# Swap by swap through a nanobody against a Flavobacteriaceae putative endonuclease

The starting design was a 115-residue nanobody (VHH), modelled against a putative endonuclease from Flavobacteriaceae. It sat with CDR1 along a target strand, while CDR2 and CDR3 touched the surface nearby. All structures and outcomes here are model predictions, not experimental results.

Target sequence: MHFLYIIYSAKADKYYTGESNDVPARIKLHNSHRFLKAFTKAASDWKIKLIFKCENKTDAVFLERYIKRMKSRKFIQKIIERPDILEEILSTR

Starting nanobody: QLQLVESGGGLVQAGGSMRLSCAASRNFISEEMGWHRQAPGKQRELVAKIDLWDAEYADSVKGRFTISRDNTKNTVYLQMNSLKVEDTAVYYCAARQFASTGYYWGQGTQVTVSS

The two are predicted to dock like this:
């Protein structure tokens, strides 16, 4: 069981898309800056906008890559409003 | 469109135990899930609620009821122990999504505690 998630920082005015088997723990790491030493210091106010359940990691990684490659804030906002889009993407890949 | 499917209600003797379950019908995880109840002639009241981290209980059930959730199933449970006649009510599952300010409600399940 694996999850795709979308989080938002008001301070950075940015969305971030990721995947995890434990989203609550992962969000705490983002906000505590203990999640690896690389690029996690942009903000500490990340809030969950969506958690979507996938059957396996392969599906979650596929959706993460799909969303990141679109590089579209508008697309992310559309997904948050209508999460069924994610099911459609998986069914047609 | 989220649908909530409740199970577990029924008749139980005072001092007994009962477990309610409520499953959400979609693949996205609810921000908060919980249980409210309405006894005859009374207003609907919060019993327990749980978000991703914390649970909250009404004073009248604290120490007797336990709420838990399974995020892999998007399901919430209410374990009710040491039941009293005053716990008799229709119990409603409720869920709030991250992108919404409102609650989705189940149809309710009757819990009757006999002395």

Numbering is sequential along each chain and follows no antibody scheme. In CDR1, N27 and I29 made backbone-to-backbone hydrogen bonds with target K53 and I51, respectively. N27 also lay against target F52 and K53 and hydrogen-bonded to E87, while I29 nestled against target F3 and I51. Binder R26 formed salt bridges with target D84 and E87, and binder F28 rested on target P83.

In CDR2, L52 and W53 met target P24, with W53 also reaching K28 in the same helix. F98 in CDR3 covered target I48, K49 and I51. Framework residue T72 touched target M1 and made a backbone hydrogen bond to target K53.

Each mutant carried one swap in the nanobody and was built on the running best.

## 1. F98I

Versus the running best, still the starting design, F98I was predicted to bind worse. The CDR3 phenylalanine had lain across target strand residues I48, K49 and I51, and with isoleucine the nanobody could not be placed reliably. A smaller, branched side chain may not cover that surface as a flat ring does. F98 stayed.

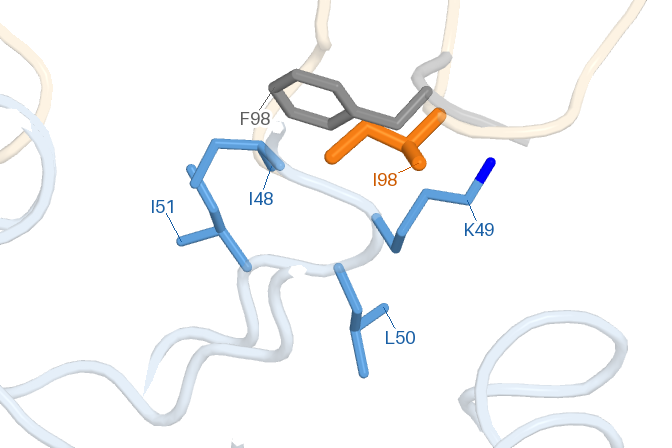
F98I beside target I48, K49, L50 and I51, with the old side chain gray, the new one orange and target residues blue. Dashes in these pictures mark polar contacts in a single prediction; a bond that most other predictions lack is treated as absent in the text.

## 2. F28Y

The F28Y variant was expected to leave the nanobody better able to bind the target. Both rings at this CDR1 position leaned on target P83, a common pairing of aromatic and proline. The added hydroxyl may suit a partly exposed site, but no new contact explained the gain. Y28 was carried forward.

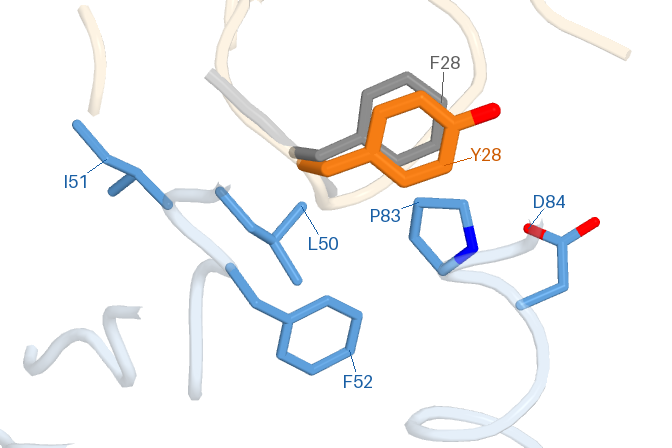
F28Y with target L50, I51, F52, P83 and D84.

## 3. Q97R

According to the structural model, Q97R increased binding. Glutamine at this CDR3 position had made no lasting contact, whereas arginine hydrogen-bonded to the backbone of target I80 and lay against P83. Its extra reach probably let it offer a donor to a backbone carbonyl while its stem covered the proline. R97 joined the running best.

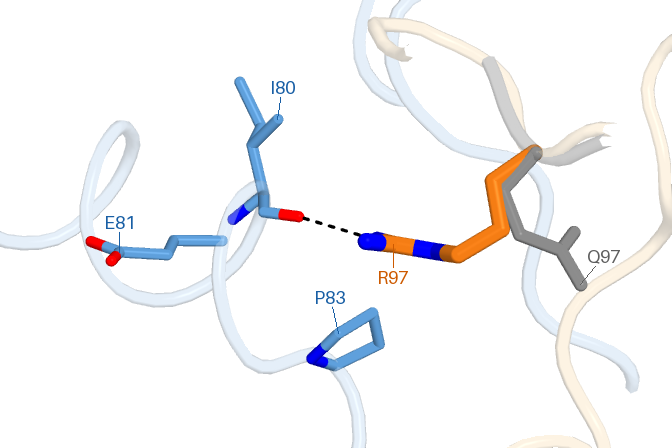
Q97R with target I80, E81 and P83.

## 4. R97G

With R97G in place, the nanobody was predicted to underperform the running best. Glycine gave up the contacts with target I80 and P83. CDR1 changed too: Y28 picked up target L50 and F52, while N27 no longer packed against target K53. The new contacts apparently could not replace the arginine, so R97 was retained.

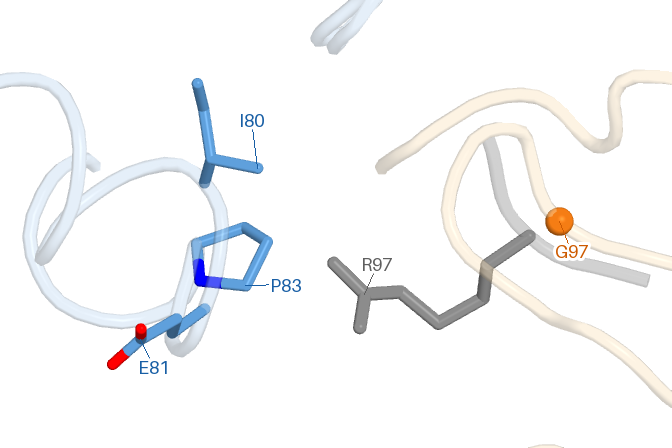
R97G with target I80, E81 and P83.

## 5. R26G

The prediction for R26G was roughly affinity-neutral. Removing this CDR1 side chain eliminated its salt bridge with target D84 and put nothing in its place. Surface ion pairs compete with water and often contribute little, which may have been the case here. The running best kept R26.

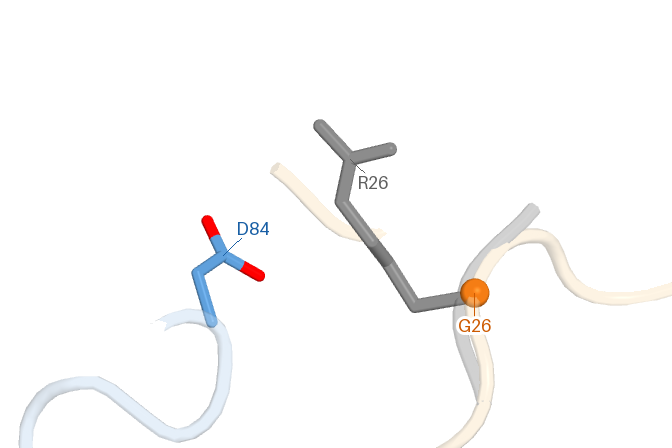
R26G with target D84.

## 6. S100K

Given S100K, the nanobody was modelled as binding the target more readily. The CDR3 serine had no stable partner, but lysine reached target E81 and formed a salt bridge. Binder R97 also gained a hydrogen bond to the E81 backbone, and binder Y28 met target L50. The benefit could have come from the longer side chain and these nearby adjustments as much as from charge. K100 was kept.

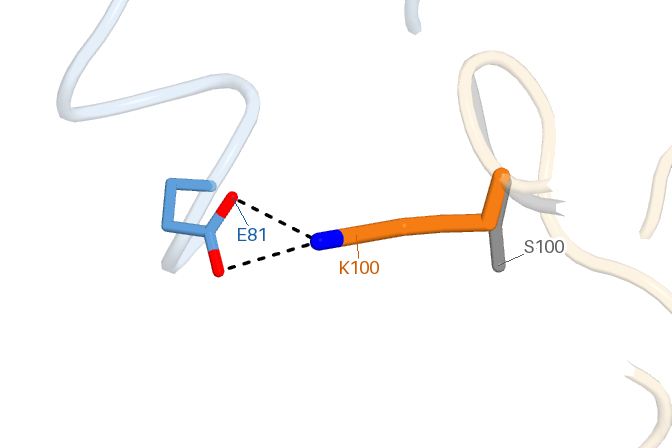
S100K with target E81.

## 7. E56D

Against the running best, E56D was computed to bind about equally well. Neither acid at this CDR2 position engaged the target consistently, so shortening it presumably mattered little. Binder Y28 lost its contact with target L50 at no evident cost. E56 remained.

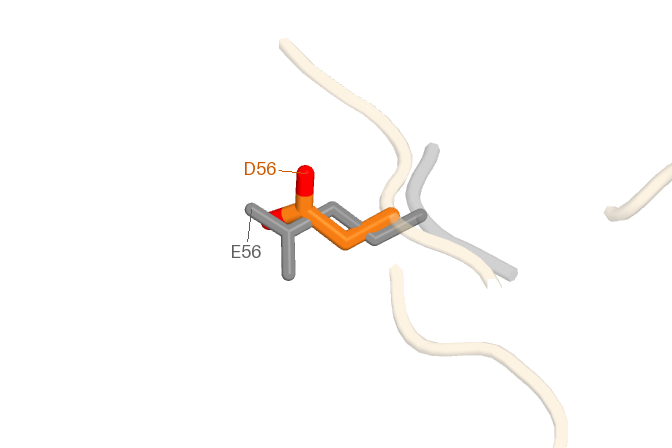
E56D, with no target residue near enough to draw.

## 8. F98W

The F98W variant was predicted to leave the nanobody far less able to bind. Tryptophan still covered target I48, K49 and I51, but the effects reached CDR1. R26 lost its salt bridge with target D84, and N27 traded its hydrogen bond to target E87 for one to the target's K53 backbone. The larger ring may have nudged the whole nanobody out of its preferred fit. The swap was dropped.

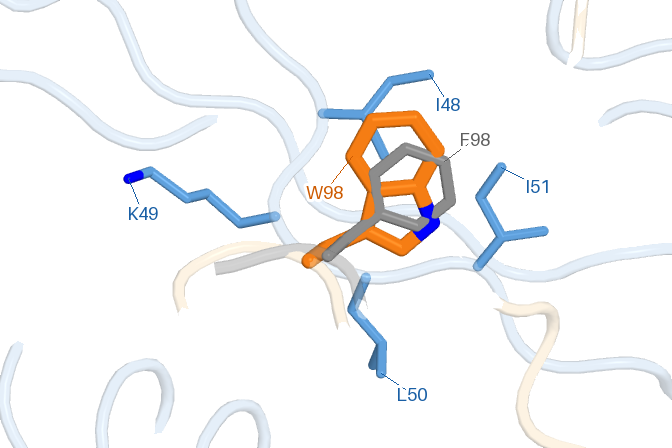
F98W with target I48, K49, L50 and I51.

## 9. I29L

In the structural model, I29L increased binding to the target. Leucine kept this CDR1 position's contacts with target F3 and I51, including the backbone hydrogen bond to I51. With the partners unchanged, shape is a plausible explanation: branching one carbon farther from the backbone may fit this hydrophobic patch more comfortably. L29 was carried forward.

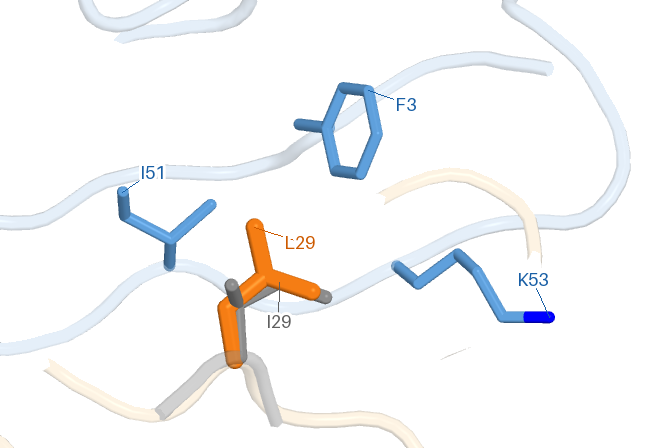
I29L with target F3, I51 and K53.

## 10. F98I

With F98I in place, this time on the updated design, the nanobody fell far short of the running best in the prediction. Once the ring over target I48, K49 and I51 was gone, there was again no dependable binding arrangement. The swaps accumulated since the start had not made F98 dispensable, and it stayed.

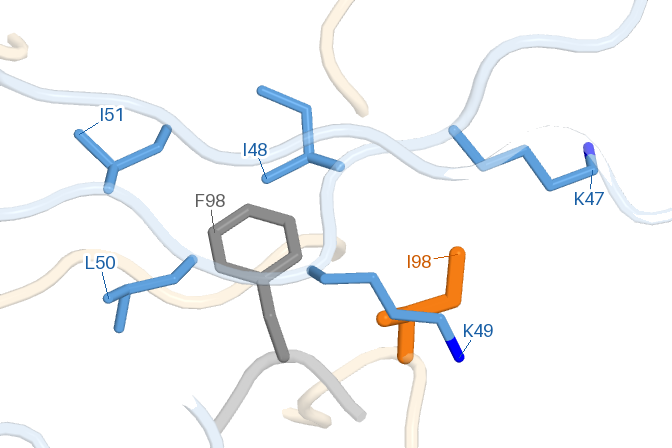
F98I with target K47, I48, K49, L50 and I51.

## 11. F98V

F98V was computed to be strongly affinity-reducing. Valine is even shorter than isoleucine and likewise branches next to the backbone, and the model could not settle on a placement for this mutant either. Hydrophobicity alone seemed insufficient for the surface formed by target I48, K49 and I51. F98 was retained.

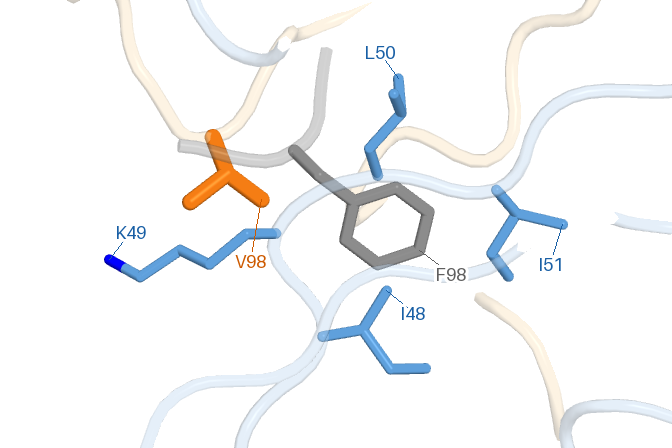
F98V laid onto the earlier design's pose, with target I48, K49, L50 and I51.

## 12. L29F

Carrying L29F, the nanobody was expected to bind much less readily. Phenylalanine still touched target F3 and I51 and preserved the backbone hydrogen bond, while neighbouring binder Y28 lost target L50. That contact had also vanished harmlessly with E56D, so it hardly explained so large a drop. More likely the rigid ring was too bulky beside the paired backbones. L29 stayed.

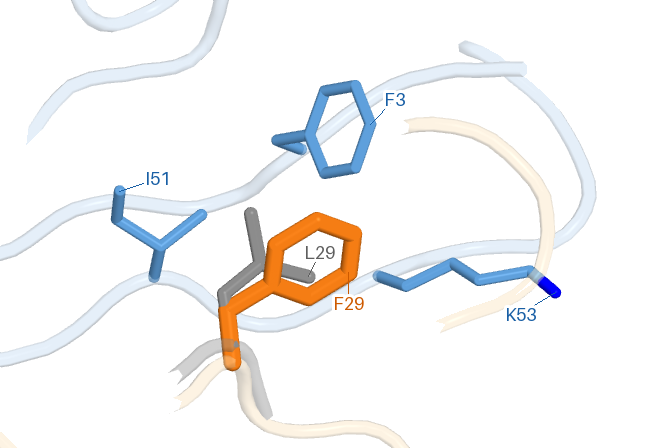
L29F with target F3, I51 and K53.

## 13. D54K

Versus the running best, D54K was predicted to bind about as well. Neither aspartate nor lysine at this CDR2 position held on to any target residue, which probably explains why even a charge reversal was tolerated. D54 was left in place.

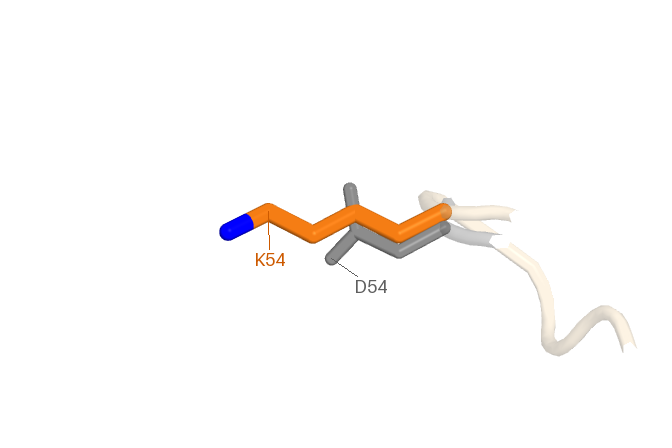
D54K, with no target residue within drawing range.

## 14. S30P

The S30P variant was modelled as better able to bind the target. Neither residue made a persistent contact, so the interface offered no direct explanation. Proline restricts the backbone, and right after L29 it may have helped hold CDR1 in the shape that pairs with the target strand. P30 entered the running best.

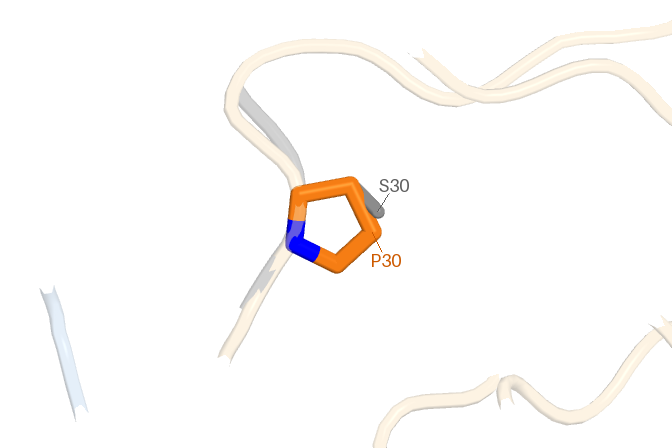
S30P, with no target residue close enough to show.

## 15. K100M

According to the model, K100M left binding essentially unaffected. The salt bridge with target E81 disappeared, and methionine only grazed that residue. Since lysine had beaten serine, this suggested that a long side chain mattered more at this CDR3 position than a positive charge. K100 remained.

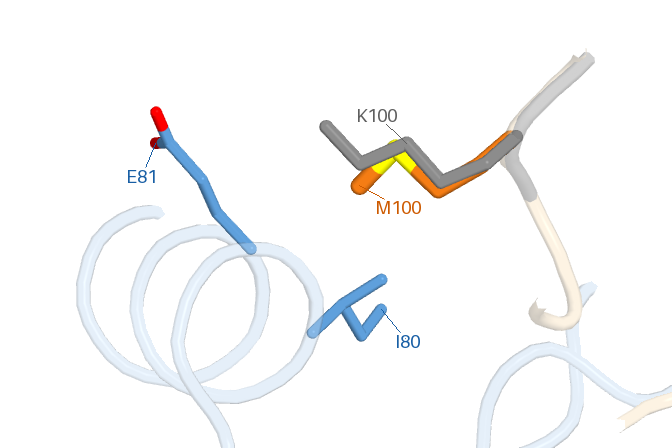
K100M with target I80 and E81.

## 16. W53Y

With W53Y in place, the nanobody roughly matched the running best in predicted binding. The CDR2 tryptophan had by now been resting against target P24 and I48. Tyrosine kept P24 and met target K28 instead, while binder L52 gained target I51. Either aromatic seemed able to serve beside this helix, and W53 was kept.

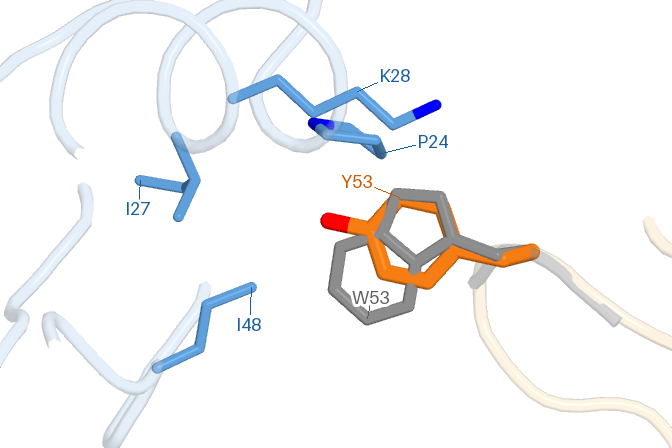
W53Y with target P24, I27, K28 and I48.

## 17. R26Y

The prediction for R26Y was affinity-reducing. Tyrosine lost the salt bridge with target D84 and found no regular partner, and binder R97 lost its hydrogen bond to the backbone of target E81. Glycine had shed the same salt bridge without penalty on an earlier design, so the cost more likely came from accommodating the ring or from the change at R97. R26 stayed.

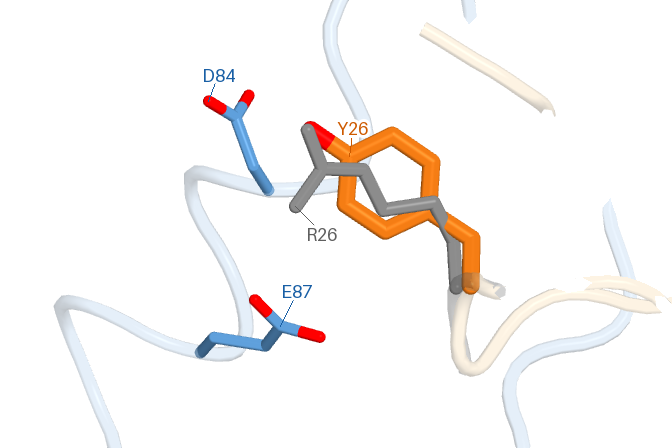
R26Y with target D84 and E87.

## 18. L52V

Given L52V, the nanobody was predicted to bind far less readily. The CDR2 leucine had sat against target P24, and with valine no trustworthy pose emerged. The shorter, branched side chain may have failed to reach the helix or to support the loop, though without a pose this remains a guess. L52 was retained.

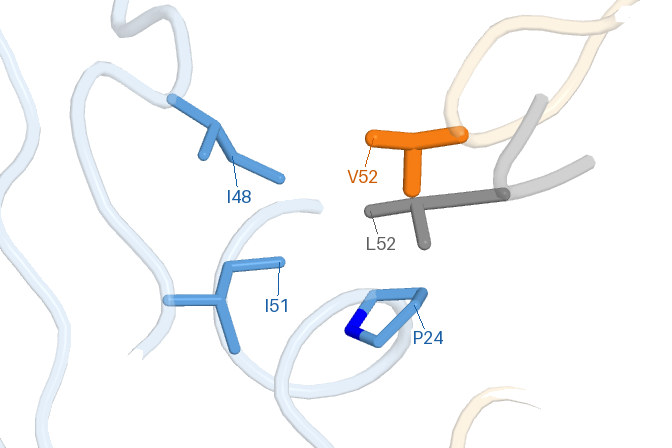
L52V with target P24, I48 and I51.

## The final design

The overall best was F28Y/I29L/S30P/Q97R/S100K. It had a confidently modelled interface and was predicted to bind far better than the start.

Final nanobody: QLQLVESGGGLVQAGGSMRLSCAASRNYLPEEMGWHRQAPGKQRELVAKIDLWDAEYADSVKGRFTISRDNTKNTVYLQMNSLKVEDTAVYYCAARRFAKTGYYWGQGTQVTVSS

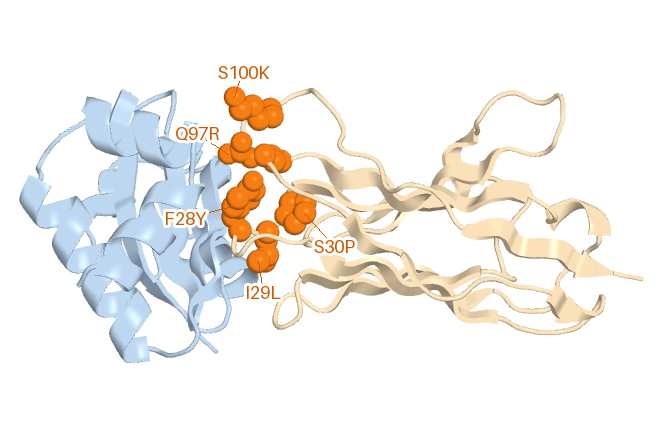
The whole final complex, with the target pale blue, the nanobody pale orange and the side chains that differ from the start as orange spheres.

## What this target wants from a binder

The predictions favored a CDR1 whose backbone pairs with target I51 and K53 through binder positions 29 and 27, surrounded by closely fitted hydrophobic side chains. Position 29 did best with leucine against target F3 and I51. Position 98 preferred phenylalanine over target I48, K49 and I51, and position 52 preferred leucine beside target P24.

Toward target I80, E81 and P83, the models favored tyrosine at binder position 28, arginine at 97 and a long side chain such as lysine or methionine at 100. Proline at 30 also helped, possibly by shaping the loop. Positions 53, 54 and 56 tolerated the one alternative tried at each.

The predictions argued most strongly against resizing the binder's hydrophobic anchors: isoleucine, valine or tryptophan at 98, phenylalanine at 29, and valine at 52. They also disfavored glycine at 97 and tyrosine at 26, although the salt bridge from R26 itself appeared dispensable.